Biochemist: The target is a DUF1493 domain-containing protein from an unclassified Pseudomonas: MNLAPHFPDDRPMHLLMQLLHEELGLPERKTISLGTCVNFDLGCDGADARQLMEALEEQFDVDLNDFDSHRYFHPEGQDLSLKRRAKGRGEKLPMTIGMLYQLIKTQHWDTAELERL

The starting binder is a nanobody: EVQLVESGGGLVEAGGSLRLSCVASGLTLSLSAMAWFRQVPGQEREFVSHIKWIGGKTYYADSVKGRFTISRDNAKNAMYLQMNELKPDDTAVYYCAARASLYGSITPPSEYDFWGQGTQVTVSS

In silico complex, binder last:
Amino acid sequence: MNLAPHFPDDRPMHLLMQLLHEELGLPERKTISLGTCVNFDLGCDGADARQLMEALEEQFDVDLNDFDSHRYFHPEGQDLSLKRRAKGRGEKLPMTIGMLYQLIKTQHWDTAELERL
Amino acid sequence: EVQLVESGGGLVEAGGSLRLSCVASGLTLSLSAMAWFRQVPGQEREFVSHIKWIGGKTYYADSVKGRFTISRDNAKNAMYLQMNELKPDDTAVYYCAARASLYGSITPPSEYDFWGQGTQVTVSS
Repeated sequence: MNLAPHFPDDRPMHLLMQLLHEELGLPERKTISLGTCVNFDLGCDGADARQLMEALEEQFDVDLNDFDSHRYFHPEGQDLSLKRRAKGRGEKLPMTIGMLYQLIKTQHWDTAELERL
Repeated sequence: EVQLVESGGGLVEAGGSLRLSCVASGLTLSLSAMAWFRQVPGQEREFVSHIKWIGGKTYYADSVKGRFTISRDNAKNAMYLQMNELKPDDTAVYYCAARASLYGSITPPSEYDFWGQGTQVTVSS
């Protein structure tokens, strides 16, 4: 795993990277940056997305009251065989490592603030 | 390669107070939580209190709830235990412990990777 220059080297980032590795696995030969998207680049979606957000809340005591999963992830359990997806990945917003880092530091999800990153 | 050093132990009369400190050094940025344990000779180490480094959620053994307060100072890599209303039954060697893993139970000593040498607390009646 290669980290971009000036990647934060503090406890919140160290623990976030541990959590992301445990929940999603991190690529060995790809550069990881604050702009890396857990949904678009790391393939987090559906049930994996629910598990990731539960882990963030449980491990870091973050307040997810303002979090809306549908902005970033497709719902779990959706049956693709009977209905065409109305929207592809291009209609979902990025959820970046930088957003999660800020979440941990501020301890609450603020959609407007995080989406301006 | 984490080192933990406790301080602040001593002799105090029943009803008194002490504040214990633990300073972590070495490769500390991967530590997820710290805890206090205590031990009376001939007995197993007993869980006292636990604090996460992120979020700051605290946990206490029933025997110390309301009397002891755990806290941390991230800038100093330090953890503290404020012990008020001390009783003779609180007499023990107090150990600082730390863990790197985010997951697992918080009360068994086996869940902690690093340990200090201990500081004696003696409460006289």

Where do they meet?

Structural biologist: On a mostly helical patch of the target. The nanobody's CDR1 loop lies by target Arg11, His14 and Leu15, CDR2 reaches from Arg11 to Phe60 and Asp61, and CDR3 covers Gln18, Leu19, Glu22, Glu23 and Gln59. Numbering is sequential along each chain and follows no antibody scheme. All structures and binding outcomes here are computed predictions, not measurements.

Biochemist: Does S30K with Y103F hold the target more firmly than the starting design, our first reference?

Structural biologist: No, far less firmly, by prediction. Binder Ser30 grazes target His14, Leu15 and Gln18, while binder Tyr103 rests against target Glu22 and Gln59 and hydrogen-bonds to Glu23. Phenylalanine lacks the hydroxyl, which may matter, but this candidate cannot be placed reliably, and neither swap can be singled out.

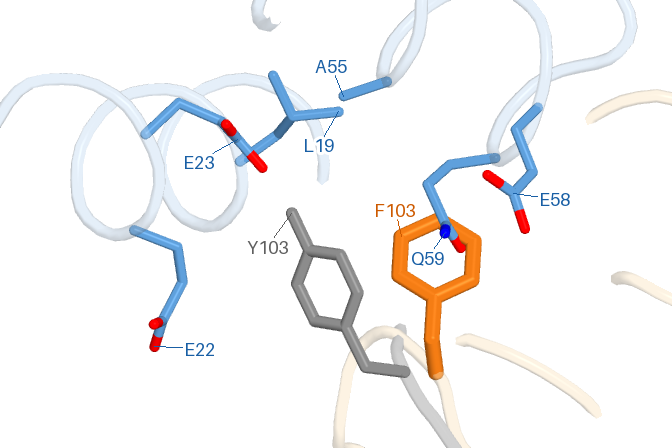
Y103F overlaid on the earlier pose, with the old side chain gray, the new one orange, and target residues including Glu22, Glu23 and Gln59 blue. Throughout, dashed lines are the polar contacts of just the one model drawn; the text counts only contacts that most of the models share.

Biochemist: Does Y103T tend to improve or spoil binding?

Structural biologist: It tends to spoil predicted binding. Threonine only brushes target Gln59 and seems too short to reach Glu22 and Glu23. Next door, binder Leu102 shifts its backbone hydrogen bond from target Gln18 to Gln59.

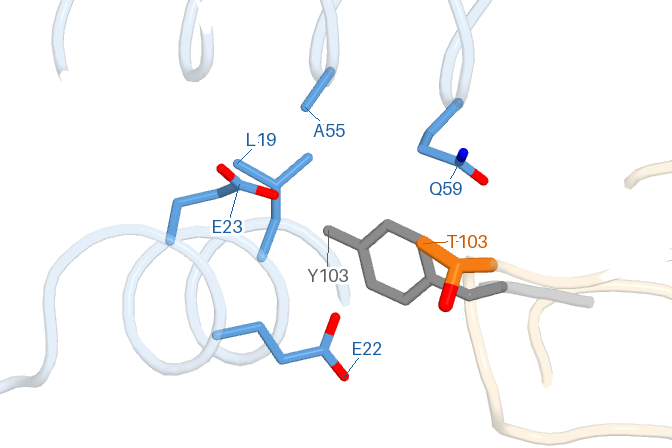
Y103T beside target Glu22, Glu23 and Gln59.

Biochemist: Briefly, how does S30F change binding?

Structural biologist: It boosts modelled binding. Where serine hardly reaches the target, binder Phe30 packs against target His14, plausibly because a broad ring offers histidine more surface. This candidate becomes the reference.

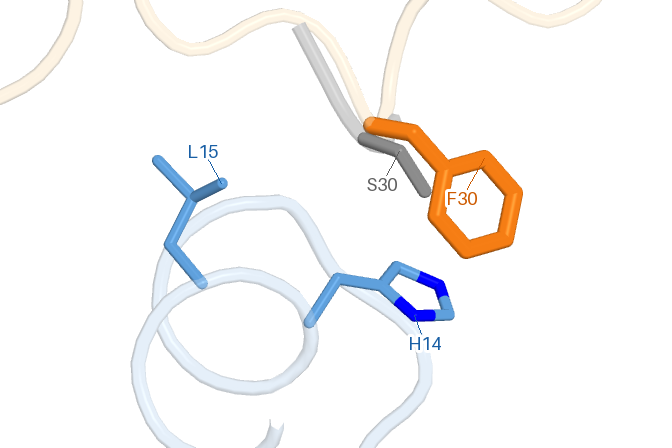
S30F beside target His14 and Leu15.

Biochemist: Which binds more tightly, the reference or a candidate with L31V and S32M?

Structural biologist: The reference, by a wide predicted margin. There, binder Leu31 makes a backbone hydrogen bond to target Arg11, and binder Ser32 sits against target Leu15. Methionine might crowd that spot, but the candidate gives no dependable structure to check.

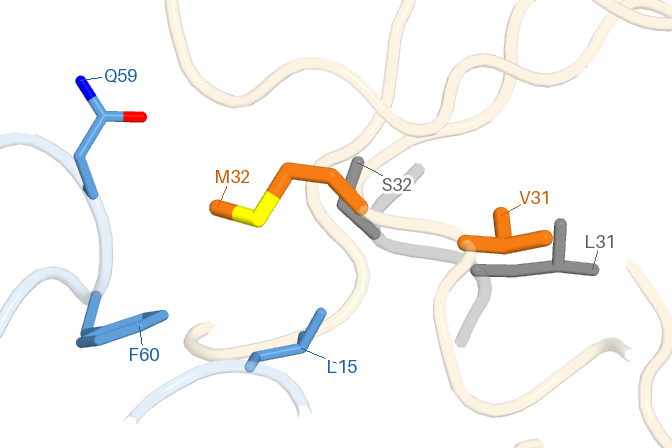
L31V and S32M near target Leu15, Gln59 and Phe60.

Biochemist: What is the net effect of L29F with G55H?

Structural biologist: A large loss in computed binding. Binder Leu29 leans on target His14, and binder Gly55 skims target Phe60, Asp61 and Gln107. Both swaps add bulk near the interface, though with the binder's placement now uncertain, crowding is only a guess.

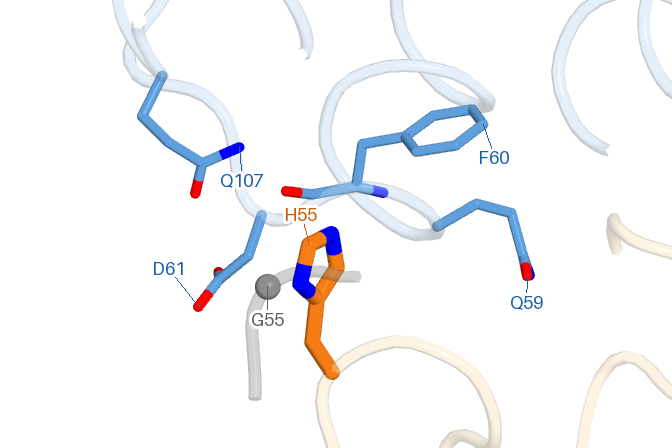
G55H near target Phe60, Asp61 and Gln107.

Biochemist: Is L31S likely to be harmful?

Structural biologist: Yes, it is predicted to be. Binder Ser31 loses the backbone hydrogen bond to target Arg11. Binder Leu29 and Ile54 also lose their packing on target His14 and Arg11, respectively, and binder Lys52 its salt bridge to target Asp61. Such scattered losses suggest that the leucine helps hold the loops in shape.

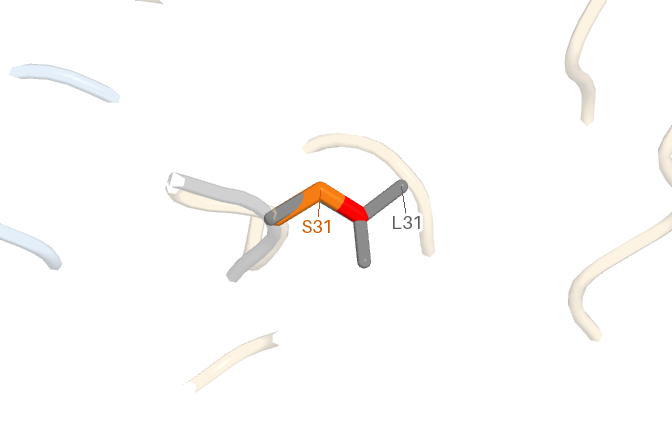
L31S in close-up, with no target residue near enough to draw.

Biochemist: Do A100Q and Y103D together give a firmer hold than the reference?

Structural biologist: No, a weaker one is expected. Binder Gln100 keeps alanine's backbone hydrogen bond to target Gln18, but binder Asp103 gives up tyrosine's contacts with target Glu22 and Glu23. A short acid seems a poor partner for two glutamates, although its effect is not isolated.

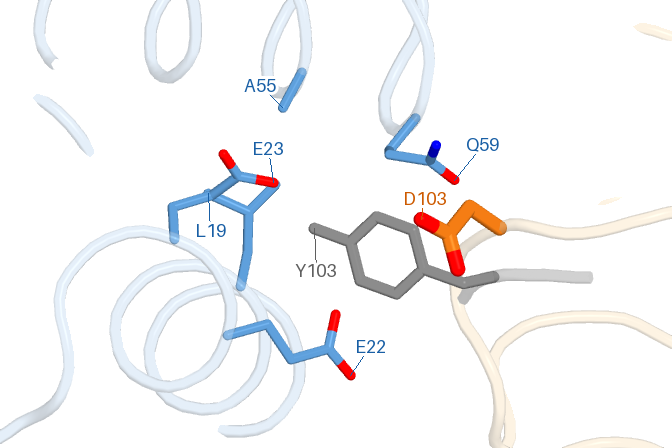
Y103D beside target Glu22, Glu23 and Gln59.

Biochemist: Does S101G with Y103R improve binding or spoil it?

Structural biologist: It spoils it in the model. Binder position 101 only grazes target Gln18 either way. Binder Arg103 trades tyrosine's contacts for a backbone hydrogen bond to target Gln59, and binder Ala100 and Leu102 both lose theirs to target Gln18, suggesting a less well seated CDR3.

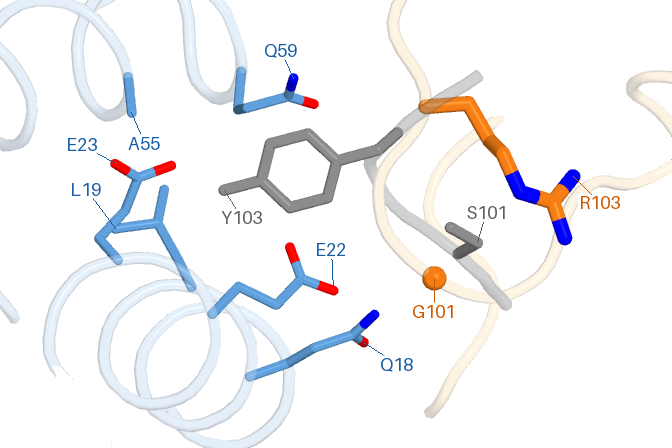
S101G and Y103R near target Gln18, Glu22, Glu23 and Gln59.

Biochemist: How do W53E and G55V change binding?

Structural biologist: They erode predicted binding severely, leaving no trustworthy arrangement. In the reference, binder Trp53 lies against target Arg11. Glutamate could complement that charge but removes a large packing surface, while valine adds branched bulk near target Asp61. Either could be responsible.

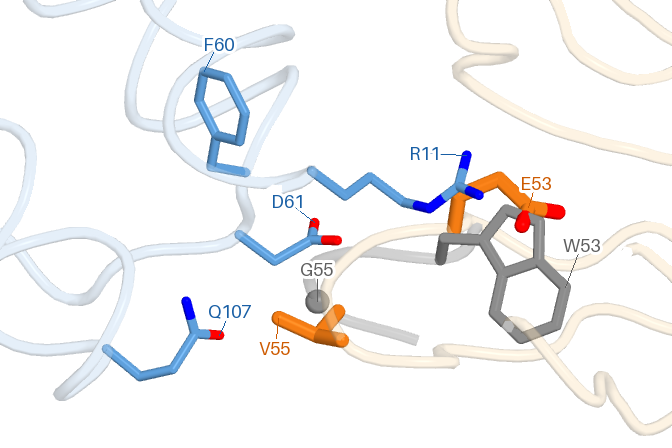
W53E and G55V near target Arg11, Phe60 and Asp61.

Biochemist: Compare L31V plus Y103R with the reference: which binds more tightly?

Structural biologist: The reference is predicted to. Binder Val31 keeps the backbone hydrogen bond to target Arg11, and binder Arg103 forms a salt bridge with target Glu23. However, tyrosine's packing disappears, and binder Leu102 moves its backbone bond from target Gln18 to Gln59. A matching charge apparently does not make up for the other changes.

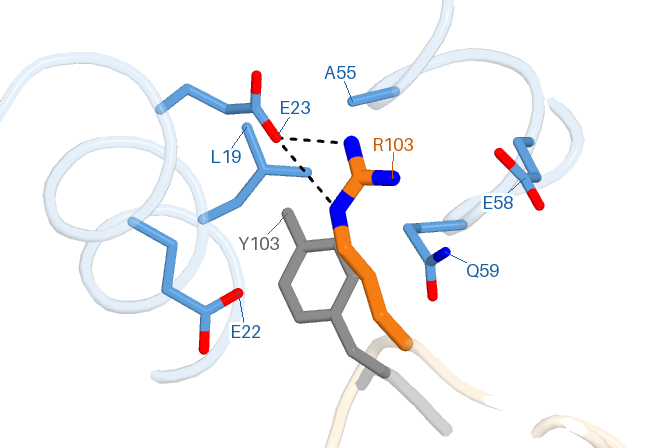
Y103R beside target Glu22, Glu23 and Gln59.

Biochemist: What is the net effect of L102F?

Structural biologist: A large predicted loss, with no reliable binding position. Binder Leu102 nestles among target Leu15, Gln18, Leu19, Gln59 and Phe60. Phenylalanine is hydrophobic too, so I infer that its larger, rigid ring does not fit this pocket.

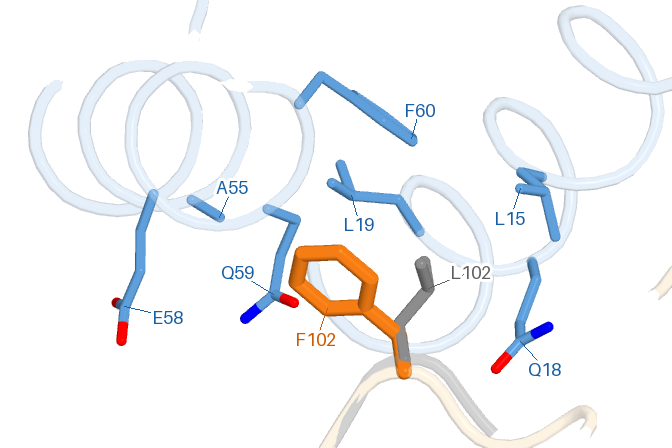
L102F overlaid on the earlier pose, among target Leu15, Gln18, Leu19 and Phe60.

Biochemist: Is T28D with Y103Q likely to do harm?

Structural biologist: Yes, severe harm is predicted. Binder Thr28 makes a backbone hydrogen bond to target Arg11, and aspartate might seem to suit that neighbor. Glutamine, meanwhile, removes the ring lying against target Glu22 and Gln59. No convincing complex emerges, so contacts cannot apportion the loss.

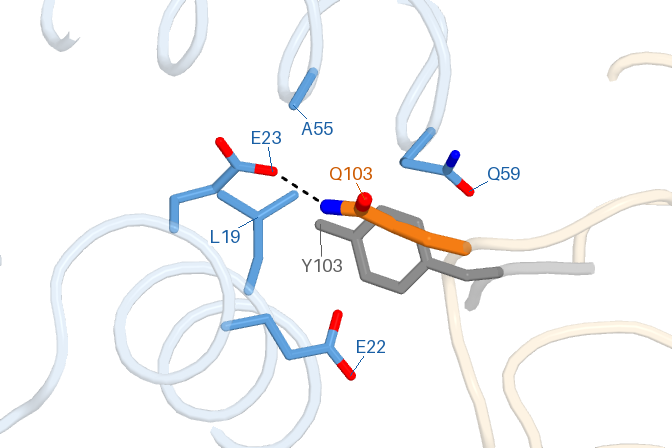
Y103Q beside target Glu22, Glu23 and Gln59.

Biochemist: Does G55S with L102I hold the target more firmly than the reference?

Structural biologist: Yes, more firmly in the prediction. Binder Ser55 packs against target Asp61 and hydrogen-bonds to it, where glycine hardly makes contact, and a small hydroxyl is a natural partner for a carboxylate. Binder Ile102 keeps leucine's pocket contacts and backbone bond to target Gln18. The new contacts point toward serine, but neither swap is tested alone. Both enter the reference.

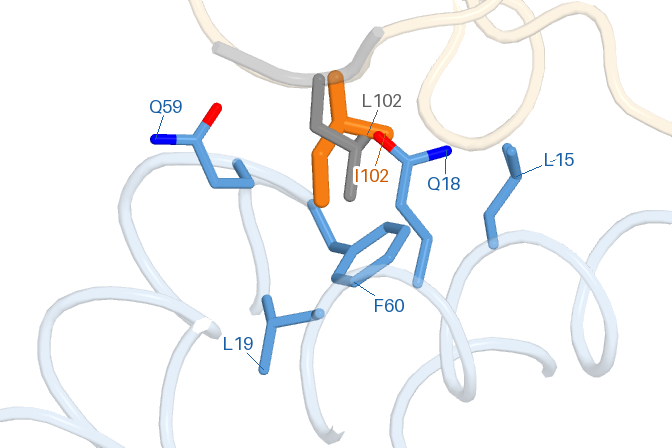
L102I among target Leu15, Gln18, Leu19, Gln59 and Phe60.

Biochemist: Does I102F with Y103L tend to improve or spoil binding?

Structural biologist: It spoils modelled binding badly, and the binder finds no credible placement. Phenylalanine again replaces an aliphatic side chain in the pocket, while leucine cannot supply tyrosine's hydrogen bond to target Glu23. The earlier L102F result suggests that the ring could be damaging enough by itself.

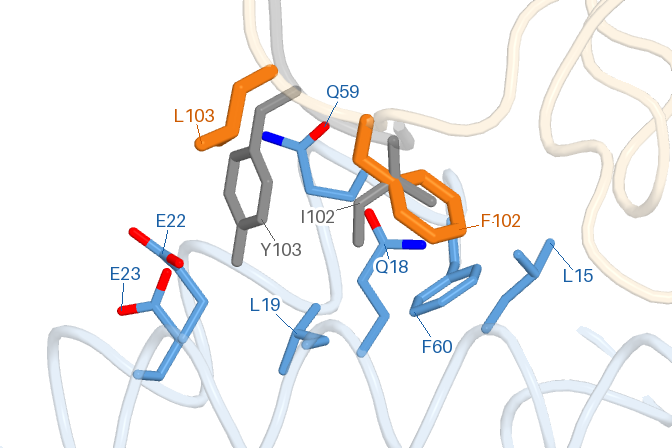
I102F and Y103L overlaid on the earlier pose, near target Leu19, Glu23 and Phe60.

Biochemist: What do K52E and A100N do to binding?

Structural biologist: They erode it sharply, by prediction. Binder Lys52 forms a salt bridge with target Asp61 and hydrogen-bonds to the backbone of Glu58, so glutamate would plausibly be repelled. Binder Ala100 bonds to target Gln18 through its backbone, which asparagine could also do, but without a dependable structure neither swap is cleared.

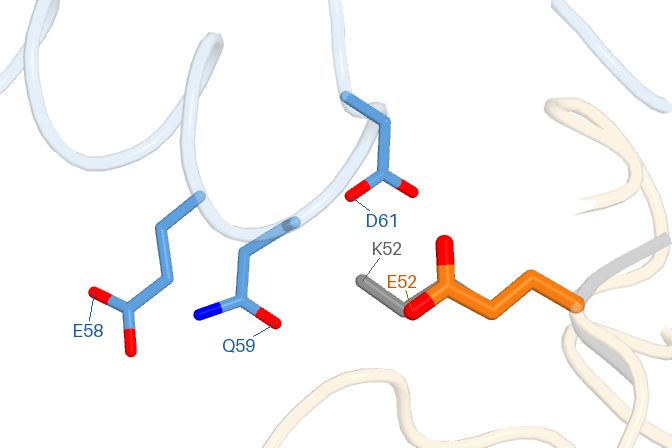
K52E overlaid on the earlier pose, near target Glu58, Gln59 and Asp61.

Biochemist: Which binds more tightly, the reference or the candidate with Y59F in the binder?

Structural biologist: Neither; their predictions look equivalent. Binder Tyr59 merely brushes target Asp61, and phenylalanine makes no consistent contact, so the hydroxyl seems to contribute little. The reference keeps tyrosine.

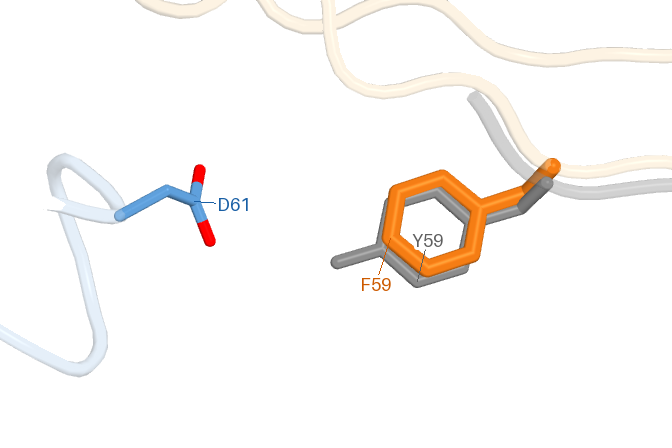
Y59F near target Asp61.

Biochemist: What is the net effect of F30Y with W53L?

Structural biologist: A net gain in computed binding. In the current reference, binder Phe30 only skims target Leu15, whereas tyrosine there packs against His14. Binder Leu53 lies on target Arg11 as tryptophan does, so that contact needs no ring. Elsewhere, binder Lys52 gains a hydrogen bond to the backbone of target Gln59, while binder Leu29 loses its packing on target His14 and binder Asn77 its bond to target Arg11. The credit cannot be divided, and both swaps are kept.

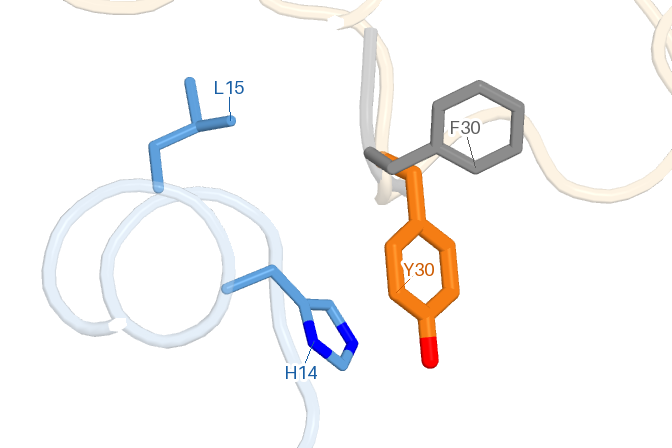
F30Y beside target His14 and Leu15.

Biochemist: Which design comes out best overall?

Structural biologist: The one carrying S30Y, W53L, G55S and L102I, predicted to bind far better than the start, with a confidently modelled interface: EVQLVESGGGLVEAGGSLRLSCVASGLTLYLSAMAWFRQVPGQEREFVSHIKLISGKTYYADSVKGRFTISRDNAKNAMYLQMNELKPDDTAVYYCAARASIYGSITPPSEYDFWGQGTQVTVSS

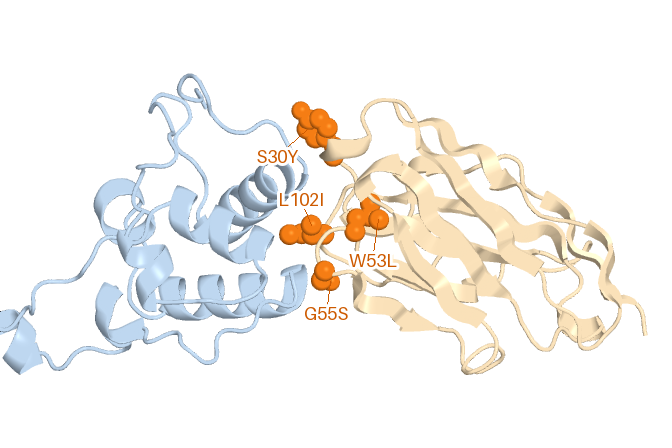
The final complex, with the target pale blue, the binder pale orange and side chains that differ from the start as orange spheres.

Biochemist: What does this target want from a binder?

Structural biologist: In CDR3, the predictions favor isoleucine or leucine at binder position 102, in the pocket lined by target Leu15, Leu19 and Phe60, with backbone hydrogen bonds to Gln18. At binder 103 they favor tyrosine, which combines ring packing with a bond to target Glu23.

In CDR1, they favor an aromatic residue at 30 against target His14, and leucine at 31, with the loop's backbone bonded to target Arg11. In CDR2, the favored design has hydrophobic Leu53 and Ile54 against target Arg11, and surrounds target Asp61 with binder Lys52, Ser55 and Lys57, offering positive charge and a small hydrogen-bond donor.

They argue against phenylalanine at binder 102, serine at 31 and every replacement tried for Tyr103. Acids at 52 or 53, methionine at 32, and valine or histidine at 55 also look risky, though that evidence comes only from paired swaps.